Designing a nanobody against an EFTu/EF1A domain protein from Strongyloidea

A methionine in a loop, bordered by strands, is the landmark of this site. The target is a translation elongation factor EFTu/EF1A C-terminal domain-containing protein from Strongyloidea, possibly just one domain of it, and the binder is a 125-residue nanobody (VHH). The structures and binding effects here all come from computation, so treat them as plausible estimates that nobody has measured.

Target: MKGLGMWMGHIGAVHVTNQIKTELYLLSQEENGRKIGIRSGFTDKLFCSTWDQVARFEIAQELLMPGEHAPATVTLMRNMPFKVGIPFTLRDGGTKQTIARGIVSELLEPVTVEKYNLKKATHHDD

Starting nanobody: QVQLQESGGGLVQAGGSLRLSCAASGRTRSIIAMGWFRQAPGKEREFVAAIHLIFDSTKYVDSVKGRFTISRDNSKNTVYLEMNSLKPEDTAVYYCGASTDLDVDLFDESDYDYWGQGTQVTVSS

Here is the predicted structure of the unmutated complex.
Amino acid sequence: MKGLGMWMGHIGAVHVTNQIKTELYLLSQEENGRKIGIRSGFTDKLFCSTWDQVARFEIAQELLMPGEHAPATVTLMRNMPFKVGIPFTLRDGGTKQTIARGIVSELLEPVTVEKYNLKKATHHDD
Amino acid sequence: QVQLQESGGGLVQAGGSLRLSCAASGRTRSIIAMGWFRQAPGKEREFVAAIHLIFDSTKYVDSVKGRFTISRDNSKNTVYLEMNSLKPEDTAVYYCGASTDLDVDLFDESDYDYWGQGTQVTVSS
């Protein structure tokens, strides 16, 4: 069947990067998620495959409420292996509960994260 | 090779305010996060508030949300804790911690590599 070759490039490709686009779902309160929403600049522990890292989220809308989903760009401190379609979860550092789920939608070029002074890392919107 | 010095503690009446400062010196470029922990007499040290200095994000223990604000001065390698609406149960020695761990969990004191000597905060009724 000819359809097999059409999807191999985007399904099987693994790239190492610290920046990805995602579709992010914030768990509802009934799902034991947060009581309040999140905004761009939010961070927590992202769990993917066999690894975890602190992740910073830039959300495509001003406020993402529990039970909603939105596109979000994720930035990590270190490069990690990703492929499009791989799922991840986000855990609250205080309660240790899962507060969000997401799927990688796009792999972006790595960005330099400032770690030599007390300025925040800067990255641009897509 | 990071040194931390807290200041700004003292005696204050309930409902009052204090501003704690934590100045970092030495190899400050390696610092990823700074935070405040507190220890009341006879109790274990507990998380209060922290800031991720690269991602510029903040976290608070629930009991201080809306009353305490953590902030930083990038030019001075200094982090502040503004404490408003103070209660007697906020009485403790407040310690500043710093982490050089790229994967720091802001809530976890074991991820902080450097500590100050502490500053006493006493809230009287």

Numbering runs sequentially along each chain, with no antibody scheme. The methionine is target M77, and the binder's CDR2 meets it with H52, I54 and F55. CDR3 reaches target R78, G93, G94 and K96. Each step is built on and compared with the best design so far, which I call the reference. Swaps are always in the binder.

Step 1. L53V and F55I both change CDR2. L53 rests on target L118, while F55 lies against T43, V54, R56, T75, L76 and M77 and makes a backbone hydrogen bond to R56. After these swaps, the binder is predicted to hold the target far more loosely than the reference does, and its placement is uncertain. Isoleucine probably cannot cover the patch that a flat ring does, but the shorter side chain at 53 may contribute too.

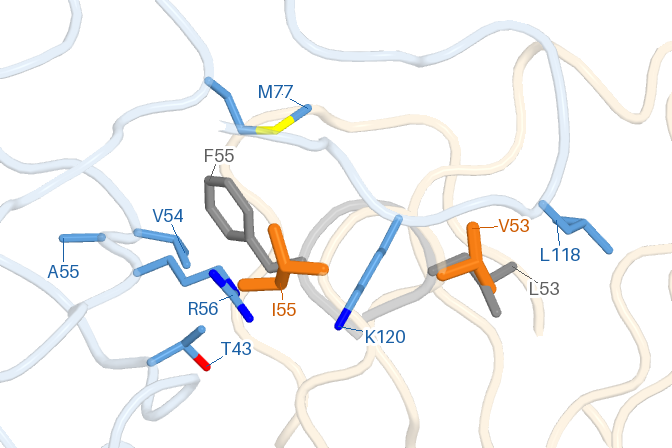
F55I and L53V, overlaid on the earlier pose near target V54, R56, M77 and L118, with old side chains gray, new ones orange and target residues blue. Here and below, any dashes link polar atoms that lie close in one sampled model; the text follows the consensus of the predictions, so the two can differ.

Step 2. L53I alters the leucine beside target L118, and F107G removes the CDR3 ring lying over target G93 and G94. The predicted consequence is greatly weakened binding, with no reliable docking position. Glycines leave backbone exposed for a ring to lie on, so losing F107 is a plausible cause, though L53I is not tested separately.

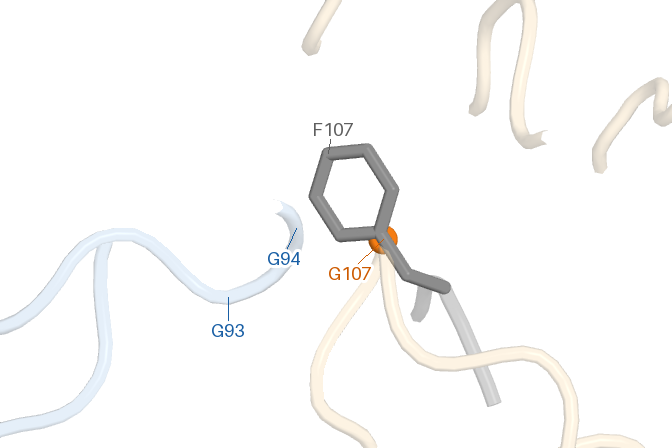
F107G beside target G93 and G94.

Step 3. S57R replaces a small CDR2 residue that touches and hydrogen bonds to target T43. The modeled complex suggests that this loosens binding drastically. No trustworthy pose emerges, and my guess is that arginine is too long to fit against this strand.

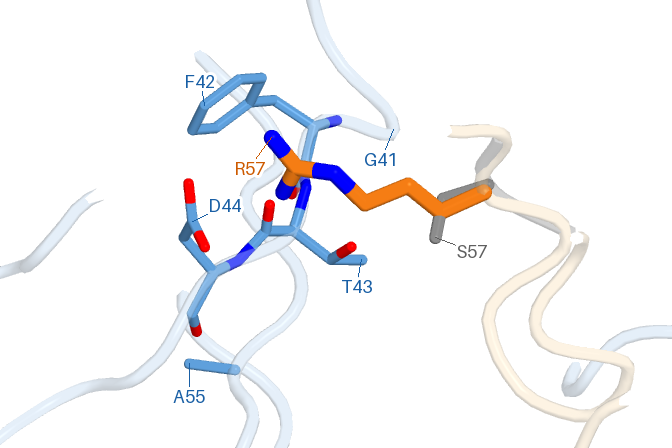
S57R, overlaid on the earlier pose near target F42, T43 and D44.

Step 4. D103Y changes the CDR3 aspartate that forms a salt bridge with target R78. With tyrosine there, the binder is expected to hold on more loosely than the reference does, and its position is in doubt. The salt bridge is no longer possible, and the ring may be too bulky for the space.

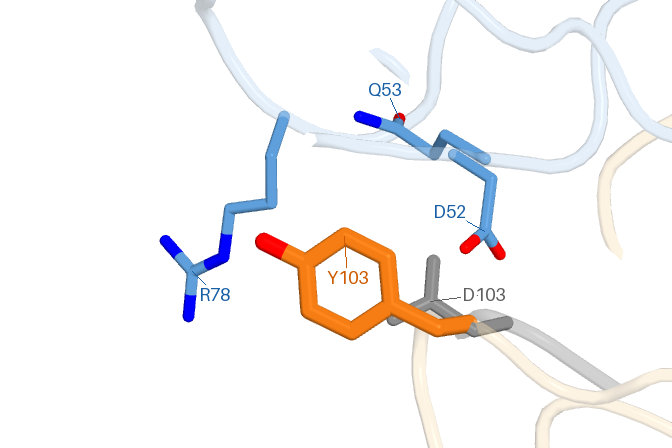
D103Y near target D52, Q53 and R78.

Step 5. I54P and S57A come together. I54 touches target M77 and V113, and S57 has its hydrogen bond to T43. The computed result is greatly strengthened binding. The pose shifts: P54 meets M77 and K115, A57 sits against T43 without the hydrogen bond, H52 gains target V54, and F55 gains target A55. CDR2 seems to seat better, perhaps because proline stiffens it or because alanine fits snugly, but the two cannot be separated. Both are carried forward.

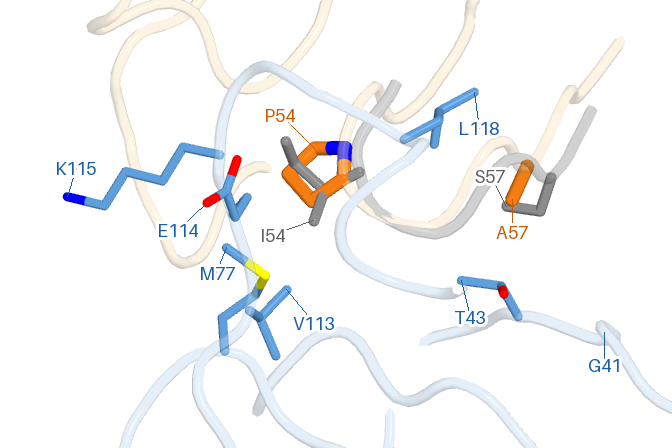
I54P and S57A among target T43, M77, V113 and K115.

Step 6. F107Y adds a hydroxyl to the ring over target G93 and G94. The model suggests no real change in binding. Tyrosine covers the same glycines, so the shared ring is probably what matters. The reference keeps F107.

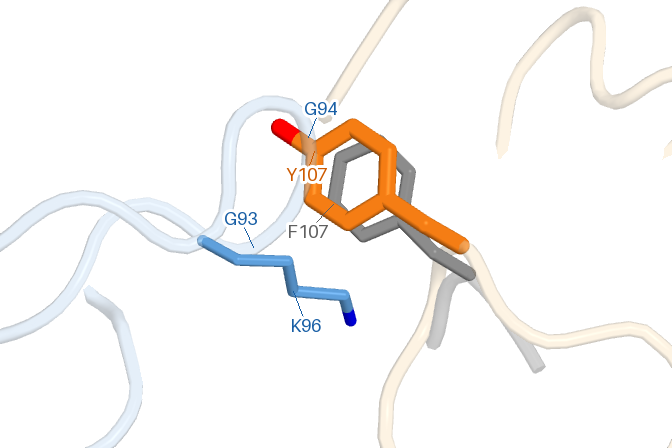
F107Y near target G93, G94 and K96.

Step 7. I31V trims a CDR1 residue that only grazes target K115. The binder is predicted to hold on about as tightly as the reference does. V31 brushes Y116, and L53 picks up contact with Y116 too. Position 31 looks peripheral, and the swap is not kept.

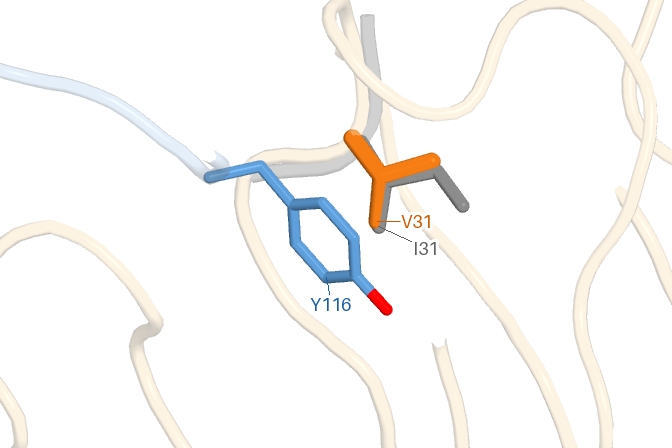
I31V beside target Y116.

Step 8. D103N turns an acid into an amide. In the current pose, D103 has a backbone hydrogen bond to target K45 as well as its salt bridge with R78. The predicted effect is strengthened binding. N103 gives up the salt bridge, keeps the K45 bond, touches K45 and Q53, and hydrogen bonds to the D52 side chain and the backbone of D52 and V54. An amide can donate hydrogen bonds where a carboxylate cannot, and it is not repelled by D52, which likely explains the gain. N103 joins the reference.

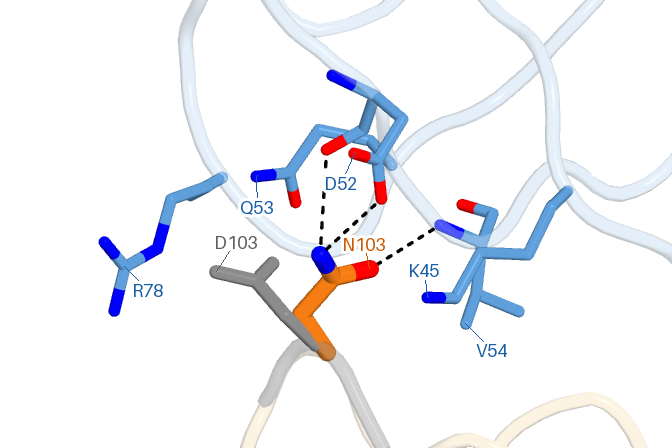
D103N among target K45, D52, Q53, V54 and R78.

Step 9. V104I and D105S alter neighbors in CDR3. V104 lightly touches target K45 and V54, and D105 forms a salt bridge with K96. Modeling suggests that the pair leaves binding essentially unchanged. I104 skims V54 and S105 leans on K45. Elsewhere, L53 meets L118, and framework N74 gains a backbone hydrogen bond to L118 and contact with K119. The salt bridge is either dispensable or offset by these gains. Neither swap is kept.

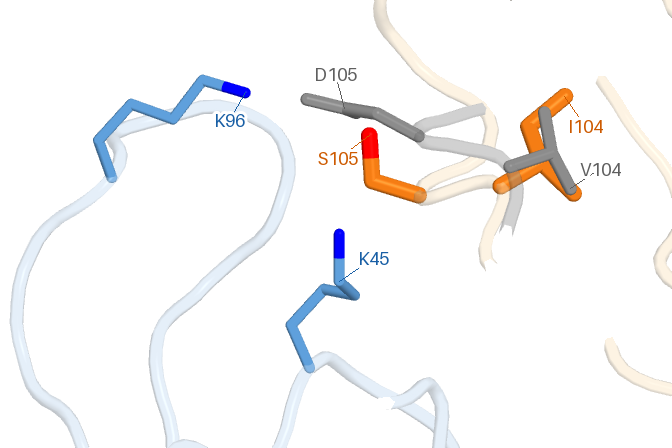
D105S and V104I near target K45 and K96.

Step 10. R29M changes a CDR1 residue resting on target Y116, and P54E replaces the proline against M77 and K115. After both, the expected grip is about as tight as the reference's. M29 only brushes K115 and N117. E54 keeps the proline's partners and hydrogen bonds to the backbone of K115 and Y116. Proline therefore seems not to be essential, though gains and losses may cancel. The reference stands.

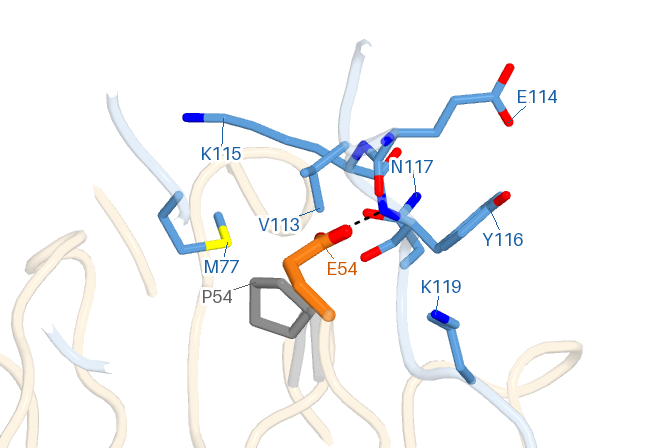
P54E near target M77, K115 and Y116.

Step 11. V104P is paired with F107Y. V104 makes glancing contact with target K45 and V54, and F107 covers G93 and G94. The computed consequence is stronger binding. Both new residues touch what the old ones did, so contacts do not explain it. F107Y alone was neutral on an earlier reference, which hints that proline helps by steadying CDR3 next to N103, but V104P is never tried alone. Both are carried forward.

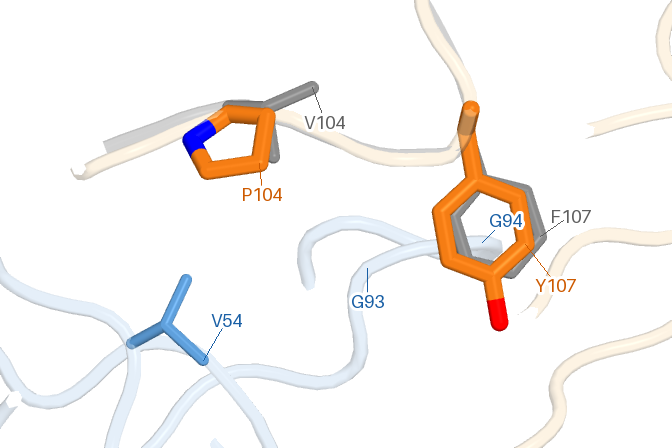
F107Y and V104P near target V54, G93 and G94.

Step 12. T28Y enlarges a CDR1 residue that just reaches target Y116. The modeled complex points to unchanged binding. Y28 finds no lasting partner, so its ring presumably adds nothing at this edge of the site. T28 stays.

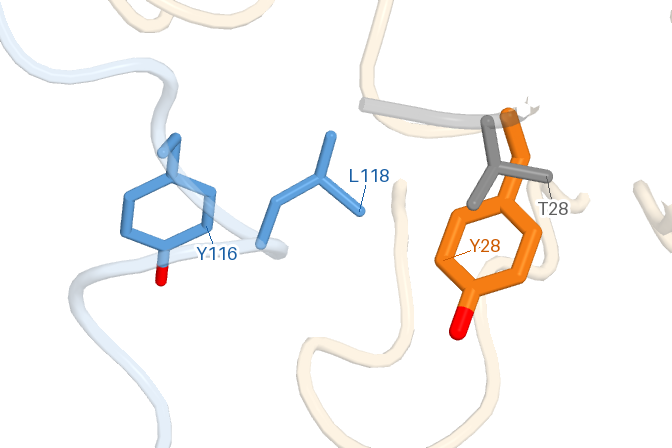
T28Y near target Y116 and L118.

Step 13. L53M and A57Q lengthen two CDR2 side chains. L53 now rests on target Y116, and A57 on T43. The binder is predicted to hold on more loosely than the reference does. M53 merely grazes K115, while Q57 still touches T43 and adds a hydrogen bond to its backbone. Crowding at 57 would agree with the arginine result, but losing the Y116 contact could also matter. Both are dropped.

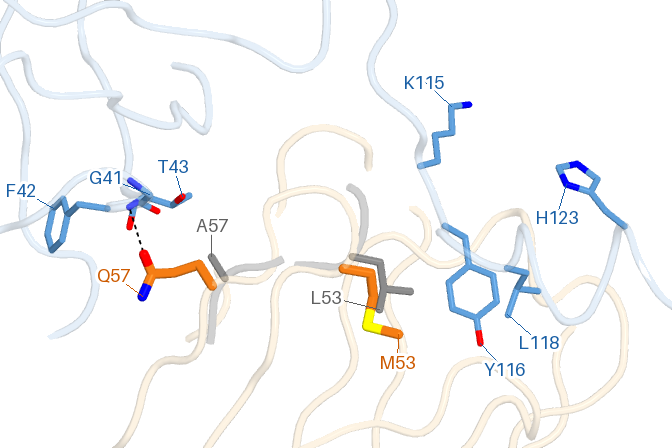
A57Q and L53M near target T43, K115 and Y116.

Step 14. T58S removes a methyl from a CDR2 residue that hydrogen bonds to the backbone of target H123. The expected outcome is preserved binding. S58 makes no persistent contact, which suggests that this bond contributes little. The reference keeps T58.

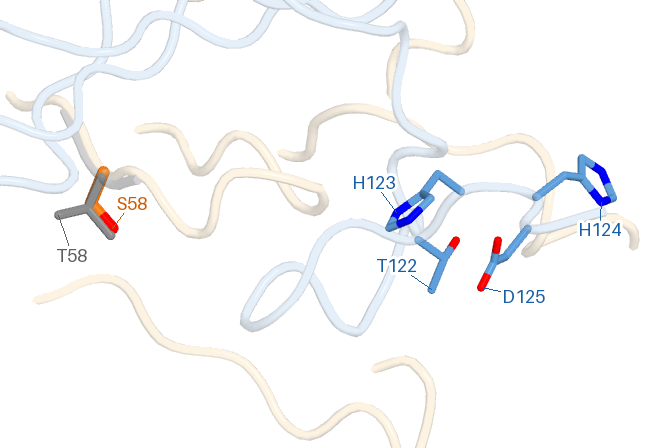
T58S beside target H123, H124 and D125.

Step 15. Y107K puts a flexible, charged chain in place of the ring over target G93 and G94. The model indicates that this loosens binding sharply. K107 reaches only G94, and although D105 moves against G93, P54 loses K115. Lysine probably cannot supply the flat face that phenylalanine and tyrosine offer the glycines. Y107 stays.

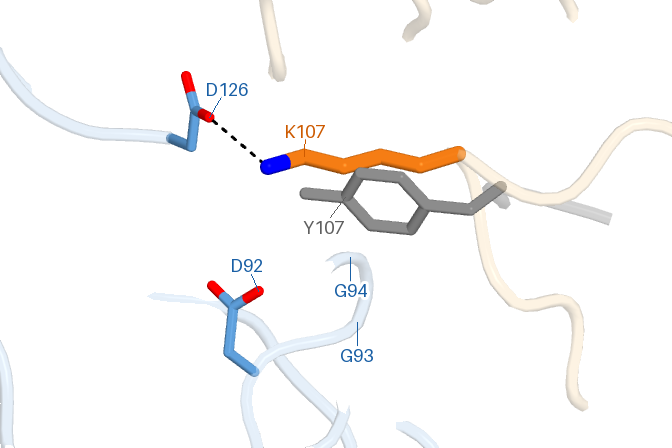
Y107K near target D92, G93, G94 and D126.

Step 16. L53K and D56E change the leucine on target Y116 and a CDR2 aspartate that lightly brushes A121. With both, the binder is computed to hold on about as tightly as the reference does. Neither new side chain keeps a steady contact, the pose shifts, P54 loses K115, and N74 loses L118. The contacts do not explain why this costs so little, but leucine at 53 appears dispensable here. The reference is unchanged.

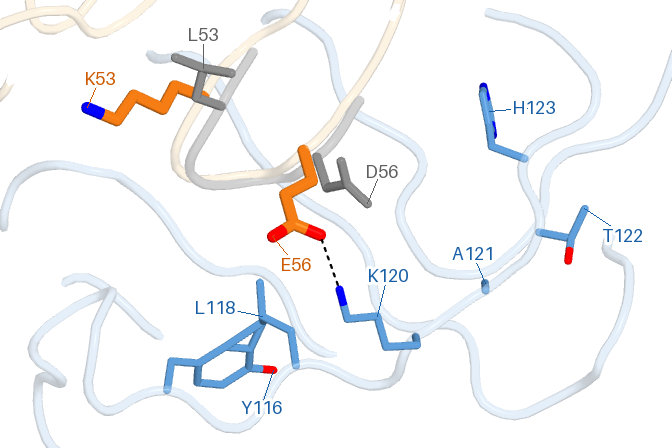
D56E and L53K near target Y116, L118 and A121.

Step 17. I31V is combined with N103H. I31 skims target K115 and Y116, while N103 touches Q53 and hydrogen bonds to K45, D52 and V54. The predicted consequence is much weaker binding. V31 still brushes Y116. H103 keeps the backbone bond to K45 and touches Q53 and M77, but the bonds to D52 and V54 are gone. Since I31V alone was neutral earlier, histidine is the likely cause, its ring apparently unable to match the amide's geometry. Neither swap is kept.

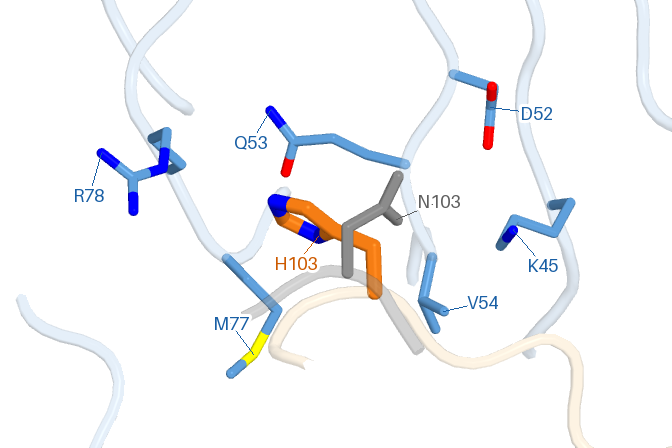
N103H among target K45, D52, Q53, V54 and M77.

The best design overall comes from step 11 and carries I54P, S57A, D103N, V104P and F107Y. It is predicted to bind far better than the start, with a confidently modeled interface.

Final nanobody: QVQLQESGGGLVQAGGSLRLSCAASGRTRSIIAMGWFRQAPGKEREFVAAIHLPFDATKYVDSVKGRFTISRDNSKNTVYLEMNSLKPEDTAVYYCGASTDLNPDLYDESDYDYWGQGTQVTVSS

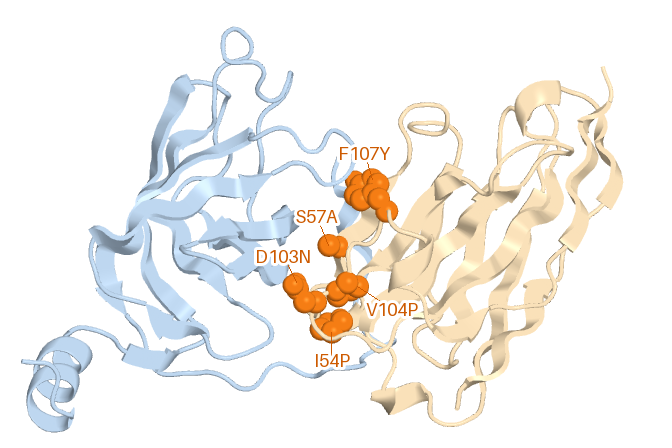
The whole final complex, with the target pale blue, the binder pale orange and side chains that differ from the start as orange spheres.

So what does this target want? In CDR2, the predictions favor covering target M77 and its neighboring strands with H52, P54 and especially the broad ring of F55, although F55 is only ever changed alongside another swap. Position 54 also accepts glutamate in the pair tested. Position 57 seems to need a small side chain against target T43, with alanine in the best design. Binder K59 pairs with target D44 and D125, but is untested.

In CDR3, the predictions favor asparagine at 103 to hydrogen bond with target D52 and V54, even at the price of the R78 salt bridge. They also favor an aromatic ring at 107 over target G93 and G94, and probably proline at 104. Swaps at binder 28, 31 and 58 make little predicted difference on their own. The changes to avoid, going by these models, are long side chains at 57, rings at 103, and loss of the ring at 107 or, less certainly, at 55.